Biochemist: The target is the bacterial imidazole glycerol phosphate synthase subunit HisH.

Target sequence: MKVVIIDYGAGNIFSVQQAFKRLGIEATLSNEEAEIRTATHVIFPGVGHAKSAMEQLKSTGLDKMIPTLKQPVLGICLGMQLMCGWNEEGNLDGLGIFQARIQLIKSQFPDYPIPHMGWNDVQLNGKSETFYFVHSYVAEICEETSGITSYPTPFSAALKKDNFYGVQFHPEKSGVAGENLLNQFLAE

Starting minibinder: QRMTKKENLKEAIREVLKDEDMERLLDRMDEIPAQDISPKMWRLVADAFQGILPPEEFAKRALEELNQ

The predicted pose of the binder on its target:
């Protein structure tokens, strides 16, 4: 088993690497196509702004390479959002792996501050589990939706299409539920 | 079990800051009612937690916000 974390200049890669280390796996950081293609599993992480992240992907050609991967790929937070279609934050087209659009959280209630920050329940794989979120934009509900949460209205907490998986939450910061999700991904 | 808005902020602050900066900010957070936590403060904590805002700069800006 070889896990590669795509290191394209967005933060949070070391937190993800440490989560795999707690599972007994030394994940490799790389932005090199050849090394990424040798992986059995690929992690596409990210935090921050969609525009700068997409610019960094394009500068290295990763924007064209990632959609061609055939092994399991997991997008986390911004990584999942970049795998989607049109993205309101950057007014840009993402990688187009998932058809969902990314839109700003619509909060009409003072009890739902933006960003969505904290623990929230996700309906995933026929059960409810609690994961940690920190984000201002959401993927709409669509045919690729595999997990649902609300803040305050429903959005895609998880997406799946073929070998591509995405989660809006941070499994690396979600305790046992997060560890279980990463182990399930590694079994693909 | 859902956490309150203030509990979420304090948890995030503990992840971002250490030692004296963390304790100072948490003490100030305890002095204000949850409804007085500004949208700007909420955004600052989230940016720091995501790694967008460096911890030293976050500590400075967060204390300035609470002193208004």
């Amino acid at each position: 088993m070889k896990v590669v974390i795509i290191d394209y200049g967005a933060g949070n890669i070391f937190s993800v690497q440490q989560a795999f280390k707690r599972l007994g796996i030394e994940a490799t950081l790389s932005n090199e196509e050849a090394e990424i293609r040798t992986a059995t599993h690929v992690i596409f992480p990210g935090v921050g702004h969609a525009k700068s992240a997409m610019e960094q992907l394009k500068s290295t050609g990763l924007d064209k390479m990632i959609p061609t991967l055939k092994q399991p790929v997991l997008g986390i937070c911004l990584g999942m959002q970049l795998m989607c279609g049109w993205n309101e934050e950057g007014n840009l087209d993402g990688l187009g792996i998932f058809q969902a659009r990314i839109q700003l959280i619509k909060s009409q209630f003072p009890d739902y501050p933006i960003p969505h920050m904290g623990w929230n329940d996700v309906q995933l794989n026929g059960k409810s589990e609690t994961f940690y979120f920190v984000h201002s934009y959401v993927a709409e509900i669509c045919e690729e939706t595999s997990g649902i949460t609300s803040y305050p209205t429903p959005f895609s907490a998880a997406l799946k299409k073929d070998n591509f998986y995405g989660v809006q939450f941070h499994p690396e910061k979600s305790g046992v539920a997060g560890e279980n999700l990463l182990n399930q991904f590694l079994a693909e | 079990q859902r956490m309150t808005k203030k509990e979420n902020l304090k948890e995030a602050i503990r992840e971002v800051l250490k030692d004296e900066d963390m304790e100072r900010l948490l003490d100030r957070m305890d002095e204000i009612p949850a409804q007085d936590i500004s949208p700007k403060m909420w955004r600052l904590v989230a940016d720091a937690f995501q790694g967008i805002l460096p911890p030293e700069e976050f500590a400075k800006r967060a204390l300035e916000e609470l002193n208004q």

Structural biologist: The structures, and the binding outcomes drawn from them, are computed rather than measured.

Biochemist: The first step is F to R at position 49 of the binder. What happens?

Structural biologist: This phenylalanine in helix 3 rests against the target's Y132, V134 and K173. Predicted affinity is far lower with arginine, and no reliable binding pose emerges. Burying a positive charge on a largely nonpolar patch, beside a lysine, is probably costly.

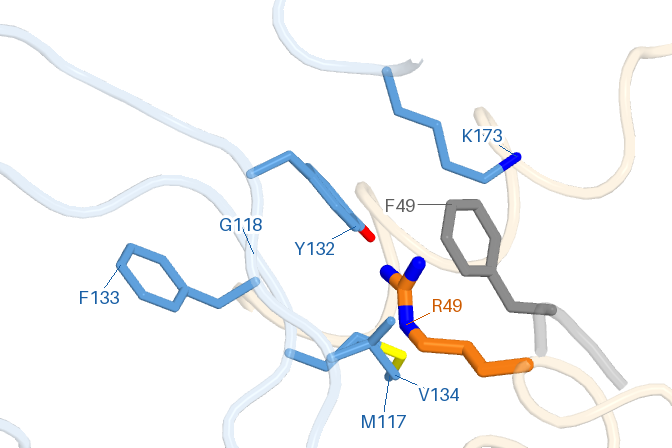
F to R at position 49, overlaid on the earlier pose, with the old side chain gray, the new one orange, and target M117, G118, Y132, F133, V134 and K173 blue. These views use one predicted model apiece and draw its polar contacts as dashes; only those that persist from model to model count as bonds in the text.

Biochemist: What about K to E at position 18?

Structural biologist: That loop lysine has no stable contact with the target, and the substitution is predicted to be neutral. Glutamate finds no partner either, which may be why reversing the charge matters so little. The starting design remains the template, the best so far on which each step builds.

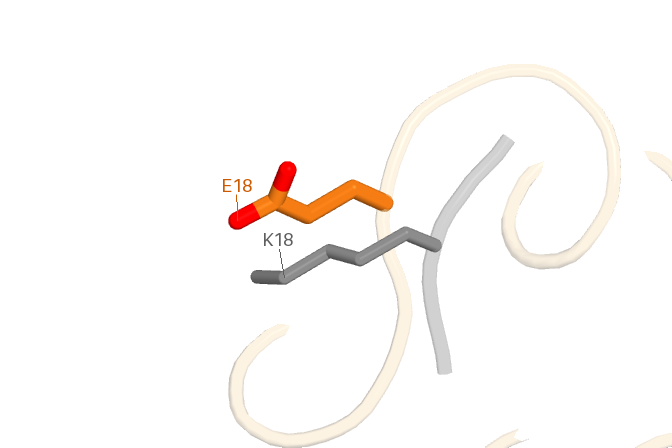
K to E at position 18, with no target residue near enough to show.

Biochemist: And L to K at position 9?

Structural biologist: The leucine, in helix 1, only grazes target M117. Even so, lysine brings a large predicted loss and leaves the binder's placement uncertain. So light a contact hardly explains this; leucine may also support the binder's own fold.

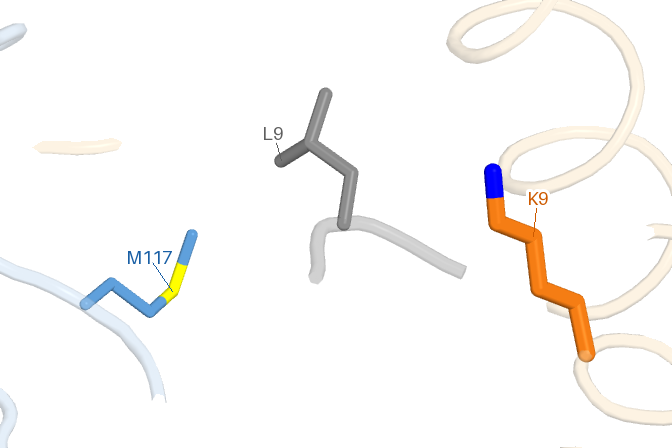
L to K at position 9, overlaid on the earlier pose beside target M117.

Biochemist: How does A to E at position 12 fare?

Structural biologist: This helix 1 alanine brushes target M117 and Y132. The variant ranks far lower, with no convincing docked arrangement. There is probably too little room, or too little water, for a longer, charged side chain.

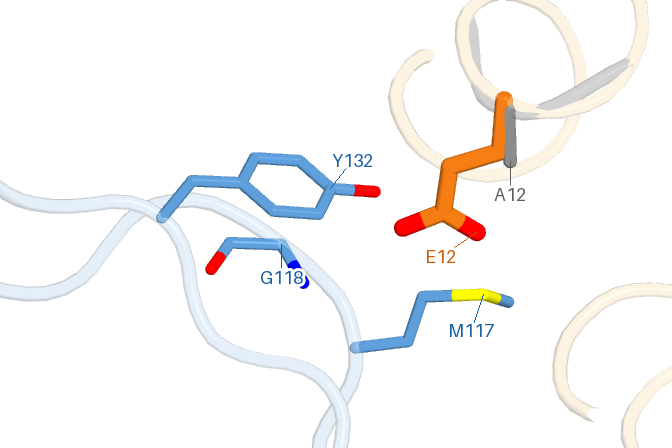
A to E at position 12, overlaid on the earlier pose near target M117, G118 and Y132.

Biochemist: What does E to L at position 11 do?

Structural biologist: The glutamate, also in helix 1, hydrogen-bonds to target W119. The substitution is predicted to be deleterious, and the pose becomes uncertain. Leucine's side chain cannot accept a hydrogen bond, which may account for the loss.

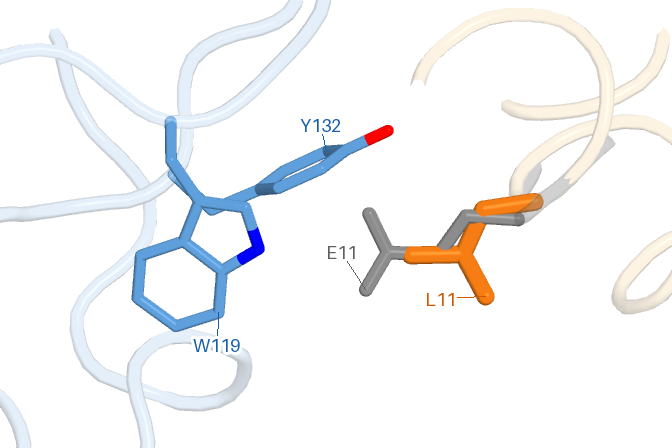
E to L at position 11, with target W119 and Y132.

Biochemist: Next is Q to L at position 50.

Structural biologist: The glutamine in helix 3 lies against target V47 and V134 and hydrogen-bonds to the latter's backbone. Predicted affinity is higher with leucine, so this becomes the template. Leucine gives up the bond but still meets both valines, whose nonpolar surfaces probably suit it better. Elsewhere, binder K5 gains contacts with target Y112 and Y151 and a hydrogen bond to the D111 backbone. Binder W42 loses its bond to the backbone of target P115, and binder A46 loses contact with target M117.

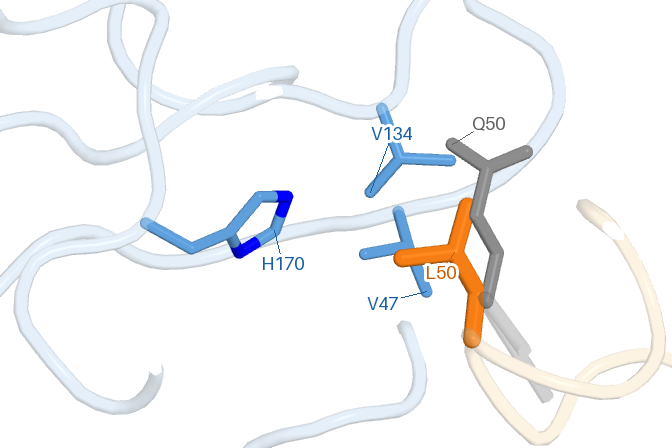
Q to L at position 50, with target V47, V134 and H170.

Biochemist: What follows from N to S at position 8?

Structural biologist: From helix 1, the asparagine hydrogen-bonds to the backbone of target M117 and sits against G118. The predicted loss is large. Serine only skims target M117, G118 and Y132, and is probably too short to make the same bond.

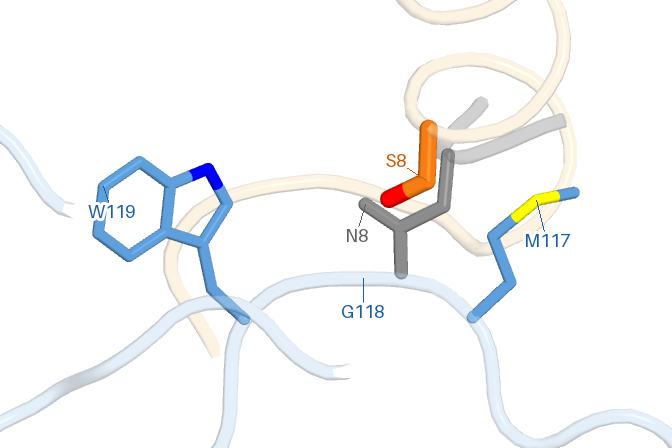
N to S at position 8, with target M117, G118 and W119.

Biochemist: And L to P at position 50?

Structural biologist: The template's leucine covers target V47 and V134. Proline ranks far lower and yields no dependable pose. Although nonpolar, it lacks a backbone amide hydrogen and likely distorts this part of helix 3.

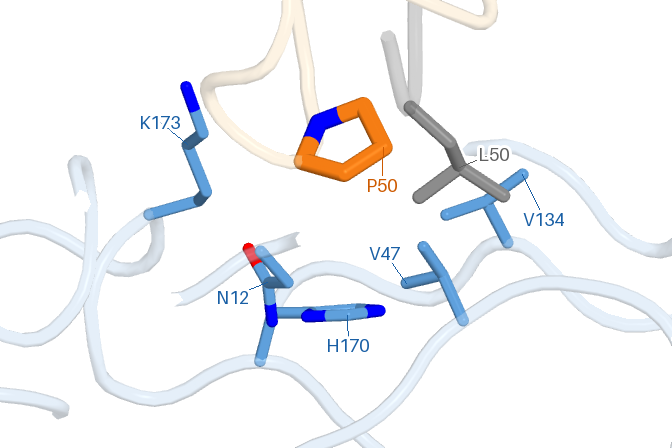
L to P at position 50, with target N12, V47, V134, H170 and K173.

Biochemist: How about L to R at position 9?

Structural biologist: In this template, the leucine nestles against target M117. Arginine is predicted to be strongly deleterious, with no settled placement. Like the lysine result, this suggests that a long, charged side chain disrupts nonpolar packing, at the interface or within the binder.

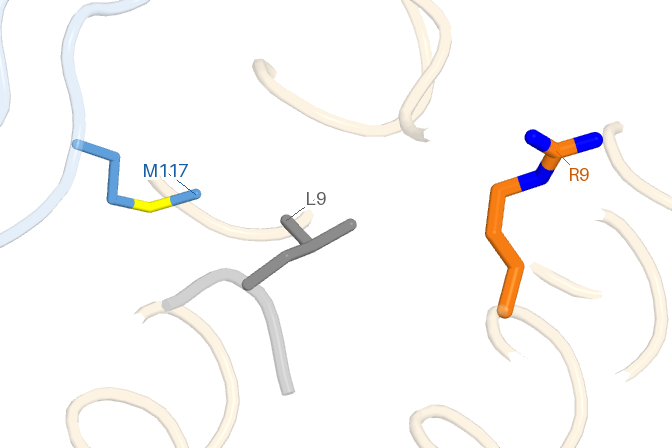
L to R at position 9, overlaid on the earlier pose beside target M117.

Biochemist: What happens with A to V at position 46?

Structural biologist: This helix 3 alanine sits against target P115. Predicted affinity is far lower, and the complex cannot be modelled with confidence. Valine branches close to the backbone, so it may crowd a tight space, and it favors helices less than alanine does.

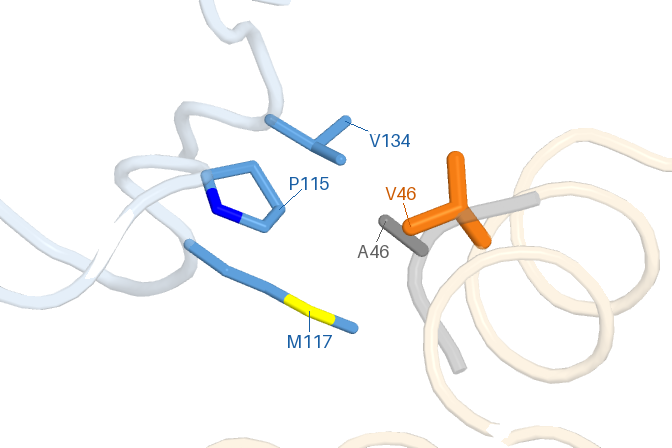
A to V at position 46, with target P115, M117 and V134.

Biochemist: And F to M at position 49?

Structural biologist: The ring still contacts target Y132, V134 and K173. This step gives a predicted gain and becomes the template. Methionine keeps the Y132 contact, loses the V134 one, and forms a backbone hydrogen bond with K173. A flexible, uncharged chain may fit better than the rigid ring while avoiding arginine's charge. Binder W42 regains its bond to target P115, while binder K5 loses its links to target D111, Y112 and Y151.

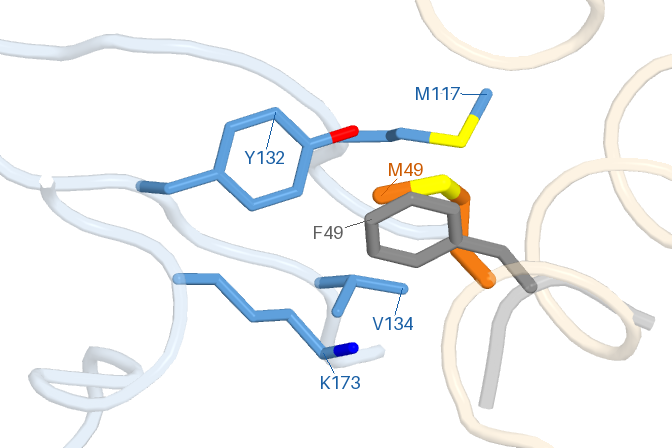
F to M at position 49, with target M117, Y132, V134 and K173.

Biochemist: What does R to L at position 2 change?

Structural biologist: This loop arginine makes only glancing contact with target W119. The variant ranks about the same, so the template stays. Leucine just grazes target N120, suggesting that neither side chain contributes much.

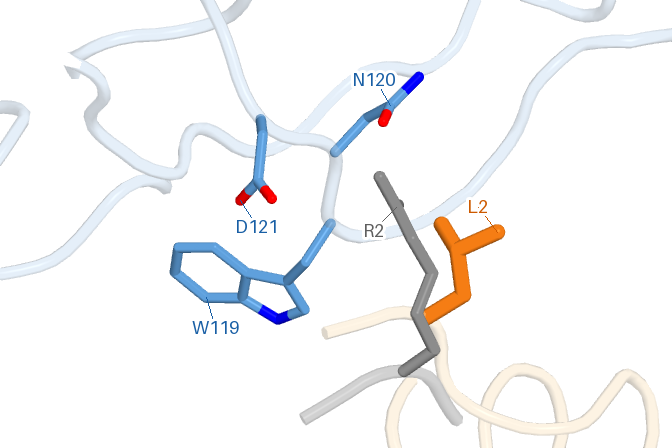
R to L at position 2, with target W119, N120 and D121.

Biochemist: And P to R at position 39?

Structural biologist: The proline in helix 3 leans on target F109. Predicted affinity is essentially unchanged, and the substitution is not kept. Arginine meets the same ring, perhaps using its hydrocarbon stem in proline's place. Binder K5, N8 and W42 gain contacts with target Y151, G118 and F109, respectively, while W42 loses its bond to target P115.

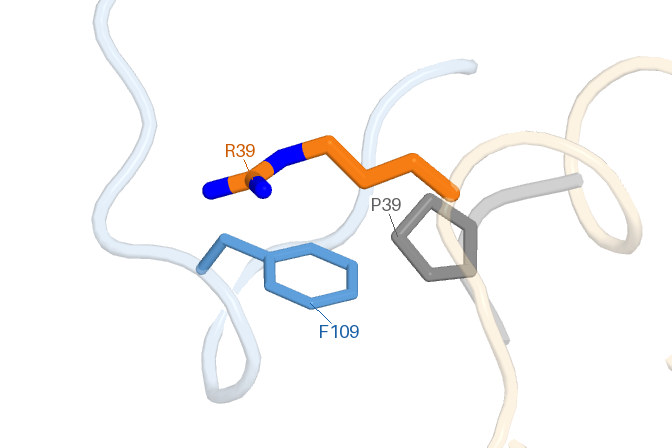
P to R at position 39, with target F109.

Biochemist: How does A to V at position 46 fare on the current template?

Structural biologist: The alanine still rests on target P115. Valine again brings a large predicted loss and no trustworthy pose. Having methionine at binder position 49 apparently does nothing to accommodate it.

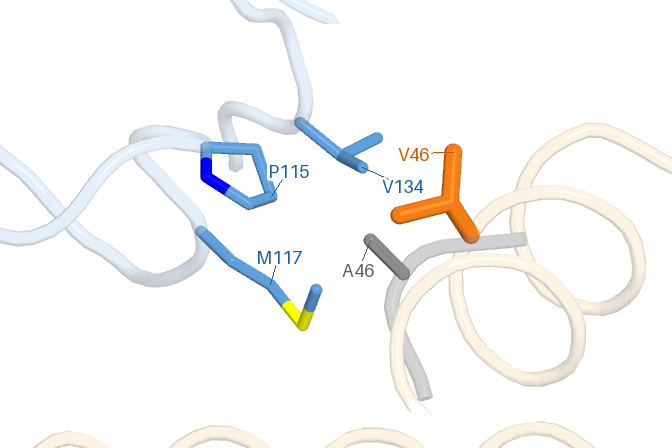
A to V at position 46, shown with target P115, M117 and V134.

Biochemist: What about R to Q at position 43?

Structural biologist: In the template, this helix 3 arginine only brushes target I114 and P115. Glutamine is predicted to be beneficial and joins the template. It settles against P115, perhaps because a shorter, neutral side chain fits more easily there. Binder K5 regains contact with target Y112 and Y151, and binder N8 bonds to the backbone of target M117, though binder W42 loses its bond to target P115.

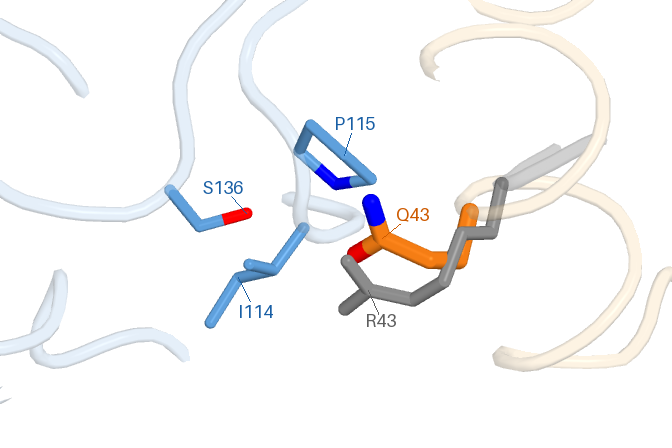
R to Q at position 43, with target I114, P115 and S136.

Biochemist: And I to V at position 52?

Structural biologist: This loop isoleucine lies against target V47. The variant ranks lower and is set aside. Valine touches the same residue, so the contacts alone don't explain the loss; it may simply bury less nonpolar surface.

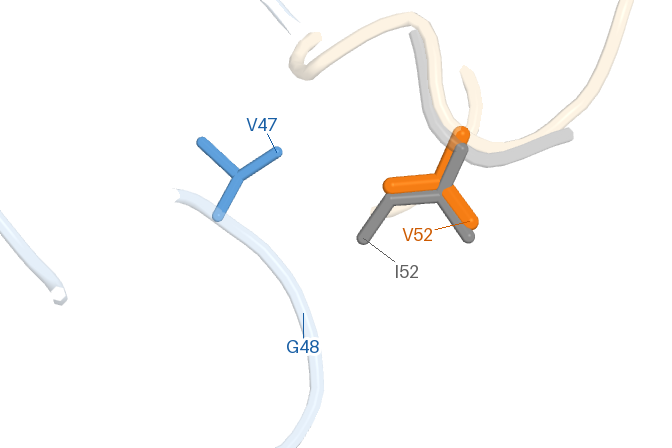
I to V at position 52, with target V47 and G48.

Biochemist: Which design ranks highest overall?

Structural biologist: The one combining Q to L at position 50, F to M at position 49 and R to Q at position 43. Its predicted affinity is far higher than the starting design's, and its interface is modelled with confidence.

Final sequence: QRMTKKENLKEAIREVLKDEDMERLLDRMDEIPAQDISPKMWQLVADAMLGILPPEEFAKRALEELNQ

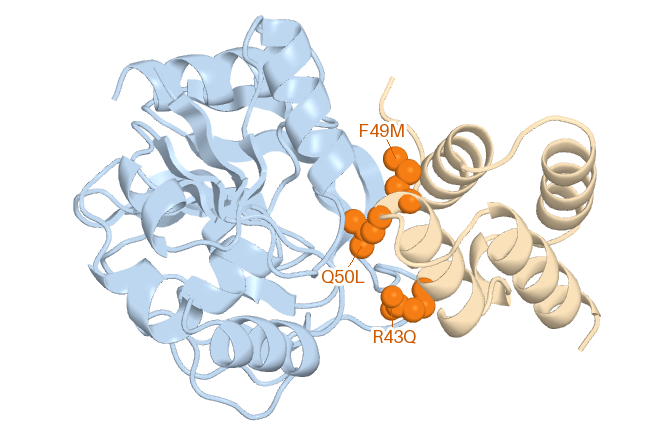
The final complex, with the target pale blue, the binder pale orange and the side chains that differ from the start as orange spheres.

Biochemist: So what does this target want from a binder?

Structural biologist: The predictions favor a largely nonpolar face on helix 3. Binder W42 spreads over target F109, P113 and M117, and binder V45 also meets M117. Target P115 is best matched by a small alanine at binder position 46 and a neutral glutamine at 43. Further along, the binder's flexible M49 meets target Y132, its L50 covers target V47, V134 and H170, and its loop residue I52 adds bulk against V47.

From helix 1, they favor polar side chains long enough to reach the target's backbone: binder N8 bonds to target M117, and binder K5 to target D111. Binder L9, E11 and A12 also appear worth keeping, whereas positions 2, 18 and 39 tolerate the substitutions tried.

They disfavor positive charge at binder positions 9 and 49, glutamate at 12, leucine at 11, valine at 46, proline at 50, and shorter side chains at 8 and 52.